# Tuning a nanobody against a DUF1285 domain-containing protein

The target is a bacterial DUF1285 domain-containing protein.

Target sequence: MARAGFTAISSGKIRFGKDGRWYSDDEPIPNRAICRLFSRALKVQPNGRGRLELGEDKADVTIEDTPWVVVAVEGDPARGFTVVLNDETREPLDPASLRVGAENVLYCRVKGGHEARFLRPAYYDLLRHAEPDEGGRVVLPVGGRRVPLGERPA

Starting nanobody, numbered sequentially along the chain: QVQLVESGGGLVQPGGSLRLSCAASGFFLITYTMNWVRQPPGKGLEWVSDIGPVEGTTTYADSVEGRFTIIRDNDKKMVYLQMTSLKTEDTAVYYCARGSMDGDGSGSIDGLDYEGQGTQVTVSS

Predicted starting complex, target first:
Amino acid sequence: MARAGFTAISSGKIRFGKDGRWYSDDEPIPNRAICRLFSRALKVQPNGRGRLELGEDKADVTIEDTPWVVVAVEGDPARGFTVVLNDETREPLDPASLRVGAENVLYCRVKGGHEARFLRPAYYDLLRHAEPDEGGRVVLPVGGRRVPLGERPA
Amino acid sequence: QVQLVESGGGLVQPGGSLRLSCAASGFFLITYTMNWVRQPPGKGLEWVSDIGPVEGTTTYADSVEGRFTIIRDNDKKMVYLQMTSLKTEDTAVYYCARGSMDGDGSGSIDGLDYEGQGTQVTVSS
């Protein structure tokens, strides 16, 4: 029972949001170094659940959409692209891994095969290199291919 | 389940020393400001010290500054209060309390969440 001035919190829950933020008991964790540490330590189990172990601290992690997110894209079609992840690591973008999901959300694969959701700034980083396609769609011309990027934003 | 368990209290003479321990479980300690608060006999809670997330900036009540040291060990999920030069006015039940994640020590008991059962410190001749 909490004393005056204290608020009881019931769960101790850790979550990685689709917005790329970490949450403890549904409150955003503001410290960027902690969030980077969490994303670099995150293990994704075969059943899709997340696990985080740091010293004696151990918890299952609720992953809202993908275990990492793309926060920025660097490069150009001639040199190839690099995705910047929420843990500040960088990987070459594999254009063959690009997938447009529900609600026009773009995904790629990172960390040896896990999906990563593109946040809006990263999507626009790619969109700068895109061409119109049929029916209001856009495509990314890369490596002699025309990779779908979904519908052109209004 | 979030839990905080204090230990290390006891009877000491004025001028003596004690180290209080707080074992944390059910949450990632590294992400929170952690606090010591105390309740002297017949009085309300008063804030003693806090330490911010990660390595933590420490702050202290004027009445204990220079005598008490708050320490965190994130890997072992422990918080300590090293007390020296103890005075009879330090007699209280001491509680470990979880604060916010923003790293600004407020010097206040307001907004603290989760507290343990406390550990009694008695400073008497």

All structures and outcomes here are computed predictions, plausible but untested by experiment.

## Around target D57 and P30

The first mutant, L29I in the binder, ranks about the same as the starting design, which remains the running best. Binder L29 makes a backbone hydrogen bond to target D57, whereas isoleucine only grazes that residue. Neither the bond nor the branching of this side chain seems to count for much.

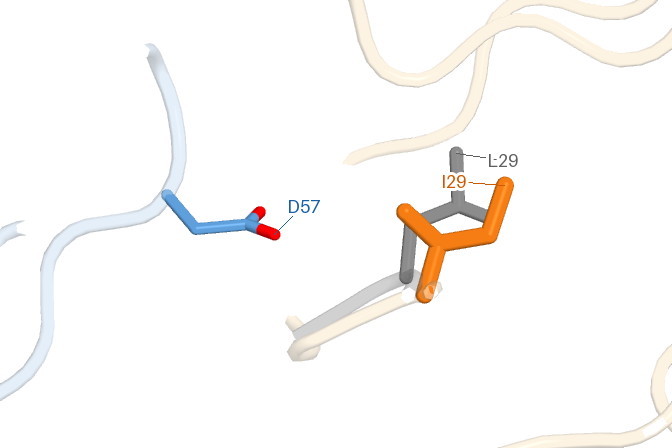
Binder L29I beside target D57, with the old side chain in gray, the new one in orange and target residues in blue. Throughout, dashed lines are the polar contacts of just the one model drawn; the discussion ignores those that don't recur across predictions.

M101F is predicted to bind far worse and is dropped. Binder M101 lies against target S24, E27, I29 and P30, but with phenylalanine the nanobody cannot be placed reliably, so there are no new contacts to inspect. A rigid ring may be unable to follow a surface that the flexible methionine fits.

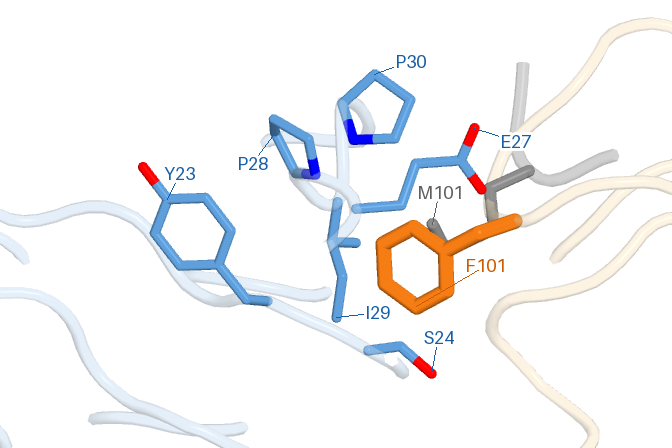
Binder M101F, laid onto the earlier design's pose, with target Y23, S24 and E27 through P30.

## The patch at target I29, I34 and F38

T31L and S106R together rank better, and this mutant becomes the running best. Binder T31 rests on target I34 and F38, while leucine spans target I29 and I34, putting a wholly nonpolar side chain against two isoleucines. Binder I30 also gains contact with target I34, although binder F28 loses target L54 and K58, and binder L29 loses its backbone hydrogen bond. Binder position 106 has no consistent partner as either serine or arginine, but this mutant alone cannot separate the two mutations.

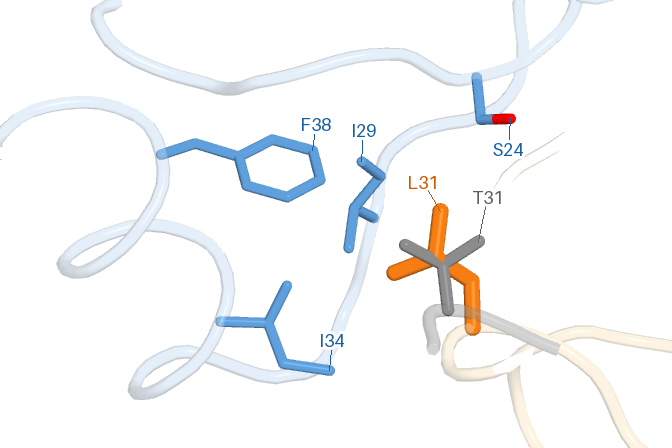
Binder T31L with target S24, I29, I34 and F38.

L31T, with binder R106 left in place, is disfavored by the calculation, so leucine stays. The threonine trades target I29 for F38 again. Binder F28 recovers target L54 and K58, and binder V54 settles against target I34, without making up the difference. This reversion shows that the leucine itself contributes, probably through its larger hydrophobic surface.

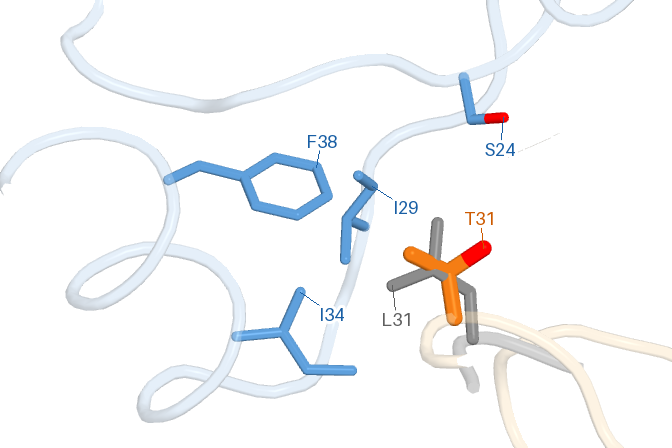
Binder L31T with target S24, I29, I34 and F38.

With L31I the design ranks worse, and the running best again keeps leucine. Both isomers touch target I29 and I34. Elsewhere, binder V2, F28 and V54 pick up target I9, L54 and I34 respectively, while binder E115 leaves target F6. These contacts do not clearly explain the result. Threonine and isoleucine both branch at the beta carbon, so I suspect that shape matters here as well as hydrophobicity.

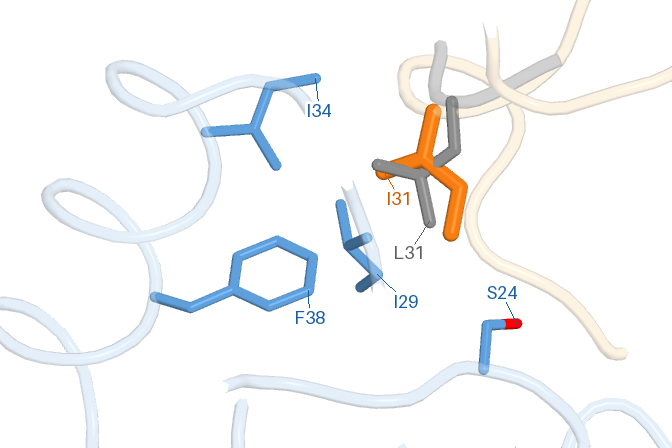
Binder L31I with target S24, I29, I34 and F38.

## The target loop from E27 to P30

The pair G26T and M101I is predicted to impair binding and is set aside. At binder position 26, a marginal contact with target G12 gives way to an equally marginal one with target S11. Binder I101 keeps target I29 but loses the methionine's close fit with target S24, E27 and P30.

Binder F28 and L31 gain some packing, but binder I30 and E115 lose theirs, and the salt bridge from binder R98 to target D25 opens. The smaller footprint at 101 is a plausible cause, though the two mutations are not separated.

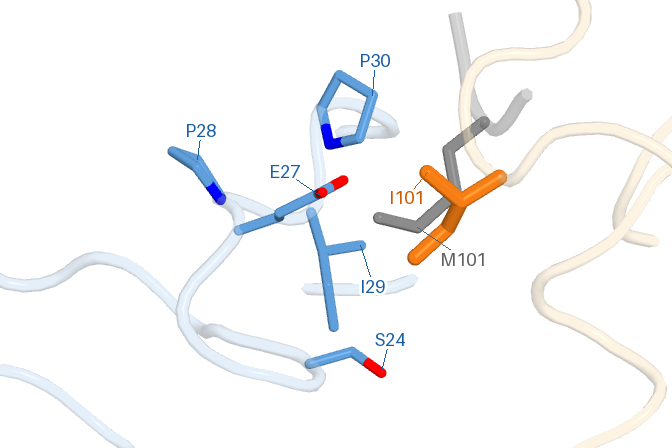
Binder M101I with target S24 and E27 through P30.

Combining I30V with M101S ranks far worse, and neither is kept. In the running best, binder I30 leans on target I34 and binder M101 covers the target loop; the mutant has no dependable docking arrangement at all. Both mutations remove nonpolar surface, serine much more than valine, but their shares of the loss are unknown.

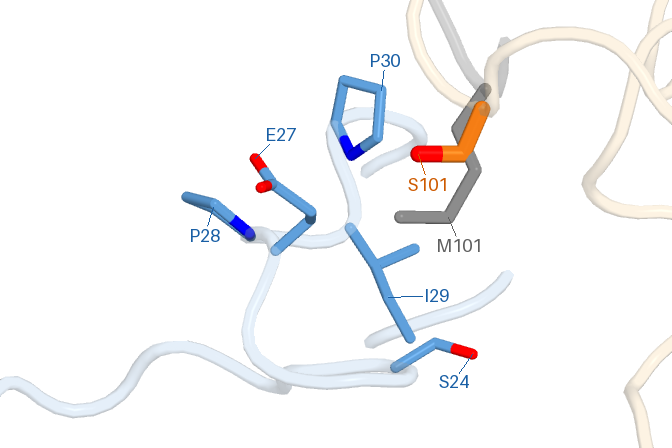
Binder M101S, laid onto the earlier design's pose, with target S24 and E27 through P30.

M101Q on its own is strongly disfavored by the calculation, so methionine remains. Glutamine has a similar length and flexibility, yet it only skims target S24, E27, I29 and P30. Binder I30 loses target I34 and the binder R98 salt bridge breaks. Gains elsewhere, including a backbone hydrogen bond between binder D75 and target E56, do not compensate. Reach alone seems insufficient: an amide is costlier to remove from water than a thioether, and is a poorer partner for isoleucine and proline.

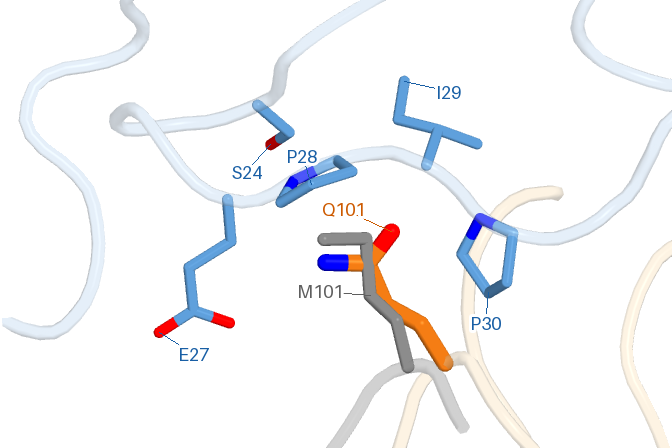
Binder M101Q with target S24 and E27 through P30.

## The edges near target N31 and S11

V54G is predicted to improve binding and joins the running best. Binder V54 makes only glancing contact with target N31 and I34, and glycine retains just a faint touch on I34. The nanobody shifts, so that binder F28 regains target K58, binder L31 adds target F38, and binder L29 restores its backbone hydrogen bond to target D57. The salt bridge between binder R98 and target D25 is lost. Removing the side chain, or freeing the backbone, may let the neighboring binder loop seat more fully.

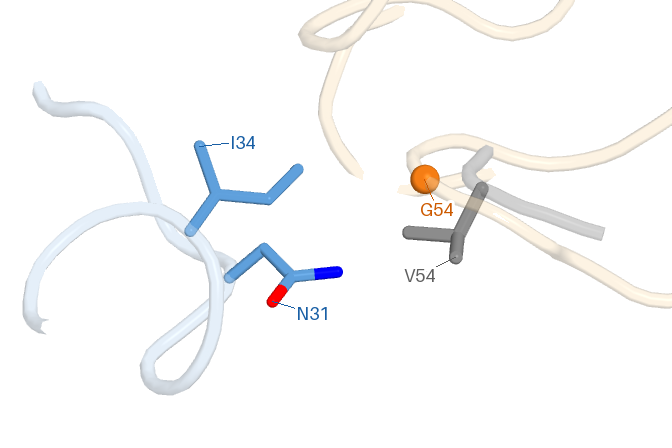
Binder V54G beside target N31 and I34.

Next comes F27Y, which ranks better and is carried forward. Binder F27 brushes target D57, and tyrosine brushes both D57 and S11. A hydroxyl could suit this polar edge better than a bare ring, but no new hydrogen bond appears, and such light contacts leave the gain largely unexplained.

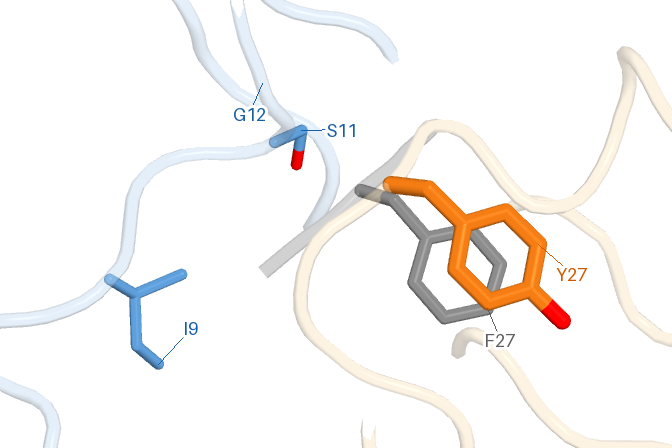
Binder F27Y near target I9, S11 and G12.

P53T is expected to hurt, and the running best keeps its proline. Binder P53 scarcely meets target N31 and I34, whereas threonine forms a hydrogen bond to N31. The nanobody also moves, bringing binder Y95 onto target R3 and taking binder F28 off target S11, which it contacts in the running best. Proline may hold its loop in a useful shape, and an added hydrogen bond need not repay the loss of that restraint.

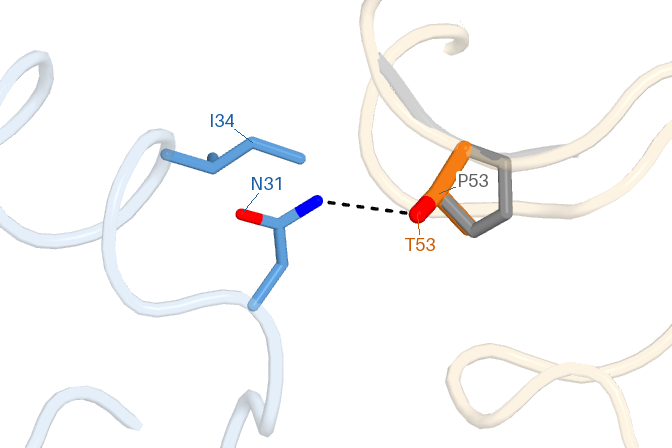
Binder P53T beside target N31 and I34, with the old binder laid onto the new pose.

The Y27N mutant is predicted to bind worse, so tyrosine is retained. Like tyrosine, asparagine lightly touches target S11 and D57, and it also grazes target G12. As the pose changes, binder V2 and R98 meet target I9, but binder F28 loses target S11 and K58, and binder L29 loses its hydrogen bond to target D57. Polarity alone therefore seems inadequate at binder position 27, where the ring may help position the residues that follow.

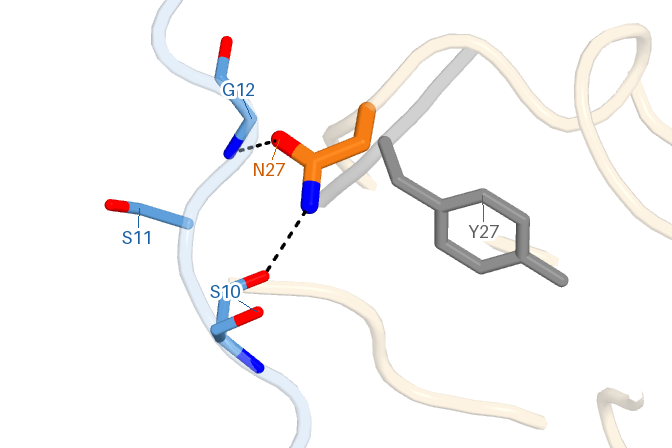
Binder Y27N near target S10, S11 and G12, with the old binder laid onto the new pose.

## From target P30 across to I14 and F38

M101V ranks far worse and is discarded. In the current running best, binder M101 lies against target E27, I29 and P30, while valine makes only tenuous contact with target S24, E27, P28 and P30. The nanobody shifts, binder D102 comes off target P30, and binder F28 loses target S11 and I14. Valine is nonpolar but probably too short. Together with the other replacements here, this suggests a need for length, flexibility and low polarity at once.

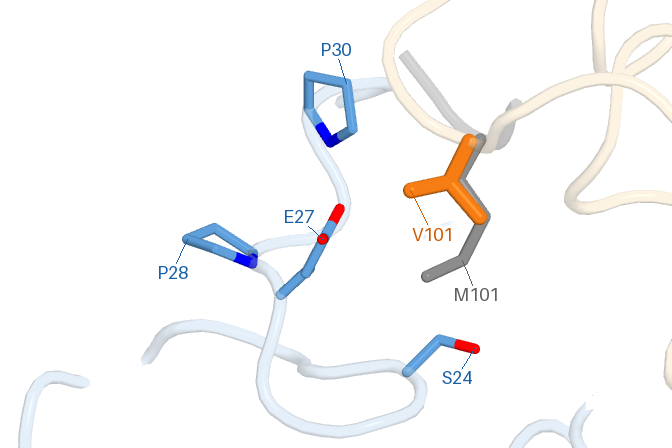
Binder M101V with target S24, E27, P28 and P30, the old binder laid onto the new pose.

G26N with D102L is heavily disfavored by the calculation, leaving the running best unchanged. The local partners are the same as before: binder position 26 skims target S10, S11 and G12, and binder position 102 rests on target P30. In the altered pose, binder Q3 meets target I9 and binder Y32 hydrogen bonds to target S24, while binder F28 loses target S11. The contacts do not account for so large a drop. Losing glycine's backbone freedom or aspartate's charge could each contribute.

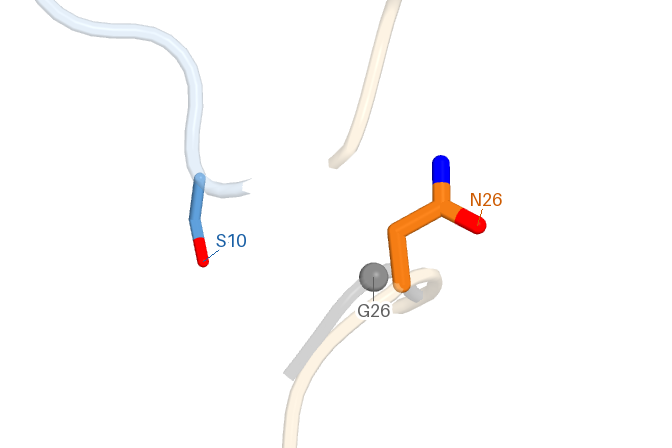
Binder G26N beside target S10, with the old binder laid onto the new pose.

The mutant carrying G26R and F28L is predicted to bind much worse and is not adopted. Binder R26 only brushes target I9 and S11, as peripheral as the glycine it replaces. Binder F28 sits among the hydrophobic target residues I14, F38, L52 and L54, and also touches target S11, D57, K58 and A59. Leucine gives up target S11, L52 and L54, and the pose shifts, with binder I30 reaching target F38.

An underfilled pocket is a reasonable reading. However, every mutant that replaces binder G26 ranks worse, always alongside another mutation, so the loss cannot be assigned to F28L alone.

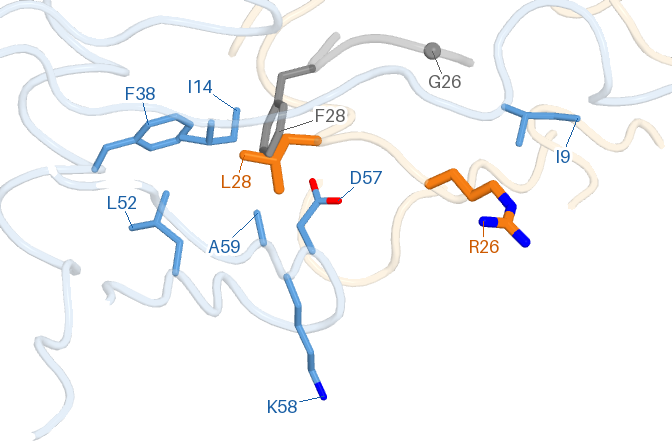
Binder F28L and G26R with target I9, I14, F38, L52, D57, K58 and A59.

## The interface as a whole

The best design overall carries F27Y, T31L, V54G and S106R. It ranks far better than the start, and its interface is predicted with confidence.

Final sequence: QVQLVESGGGLVQPGGSLRLSCAASGYFLILYTMNWVRQPPGKGLEWVSDIGPGEGTTTYADSVEGRFTIIRDNDKKMVYLQMTSLKTEDTAVYYCARGSMDGDGRGSIDGLDYEGQGTQVTVSS

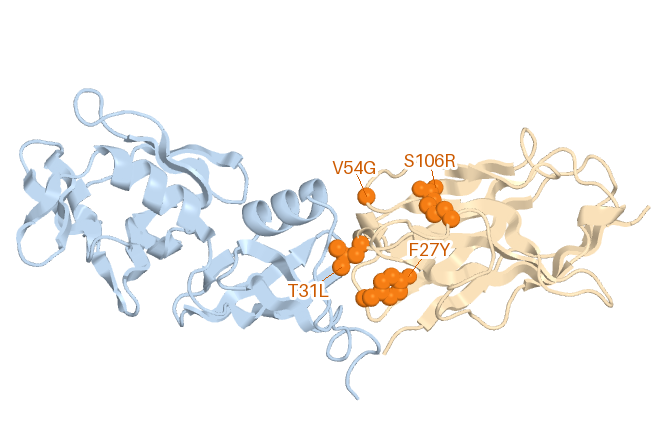
The whole final complex, with the target in pale blue, the binder in pale orange and the side chains that differ from the start as orange spheres.

The predictions favor a binder that covers the target's hydrophobic surface with closely matched shapes. Binder F28 supplies an aromatic ring to the pocket of target I14, F38, L52 and L54. Binder I30 rests on target I34, and binder L31 spans target I29, I34 and F38, with leucine preferred over the beta-branched threonine and isoleucine. The clearest preference is for methionine at binder position 101, against target E27, I29 and P30, where aromatic, polar and short replacements are each strongly disfavored on their own.

Polar contacts border this core. Binder K77 forms a salt bridge with target D57 and a hydrogen bond to target S11, and binder D75 pairs its backbone with that of target E56, though neither binder position is tested by mutation. Binder L29 adds a backbone hydrogen bond to target D57, yet the position tolerates isoleucine in the starting design.

At the binder's edges, the calculation favors tyrosine at 27, proline at 53 and glycine at 54. Keeping binder G26 and D102 is the cautious choice, while binder R106 has no demonstrated role. Above all, the predictions argue against giving up the fit of binder F28, L31 or M101 in exchange for an extra hydrogen bond or scattered contacts at the rim.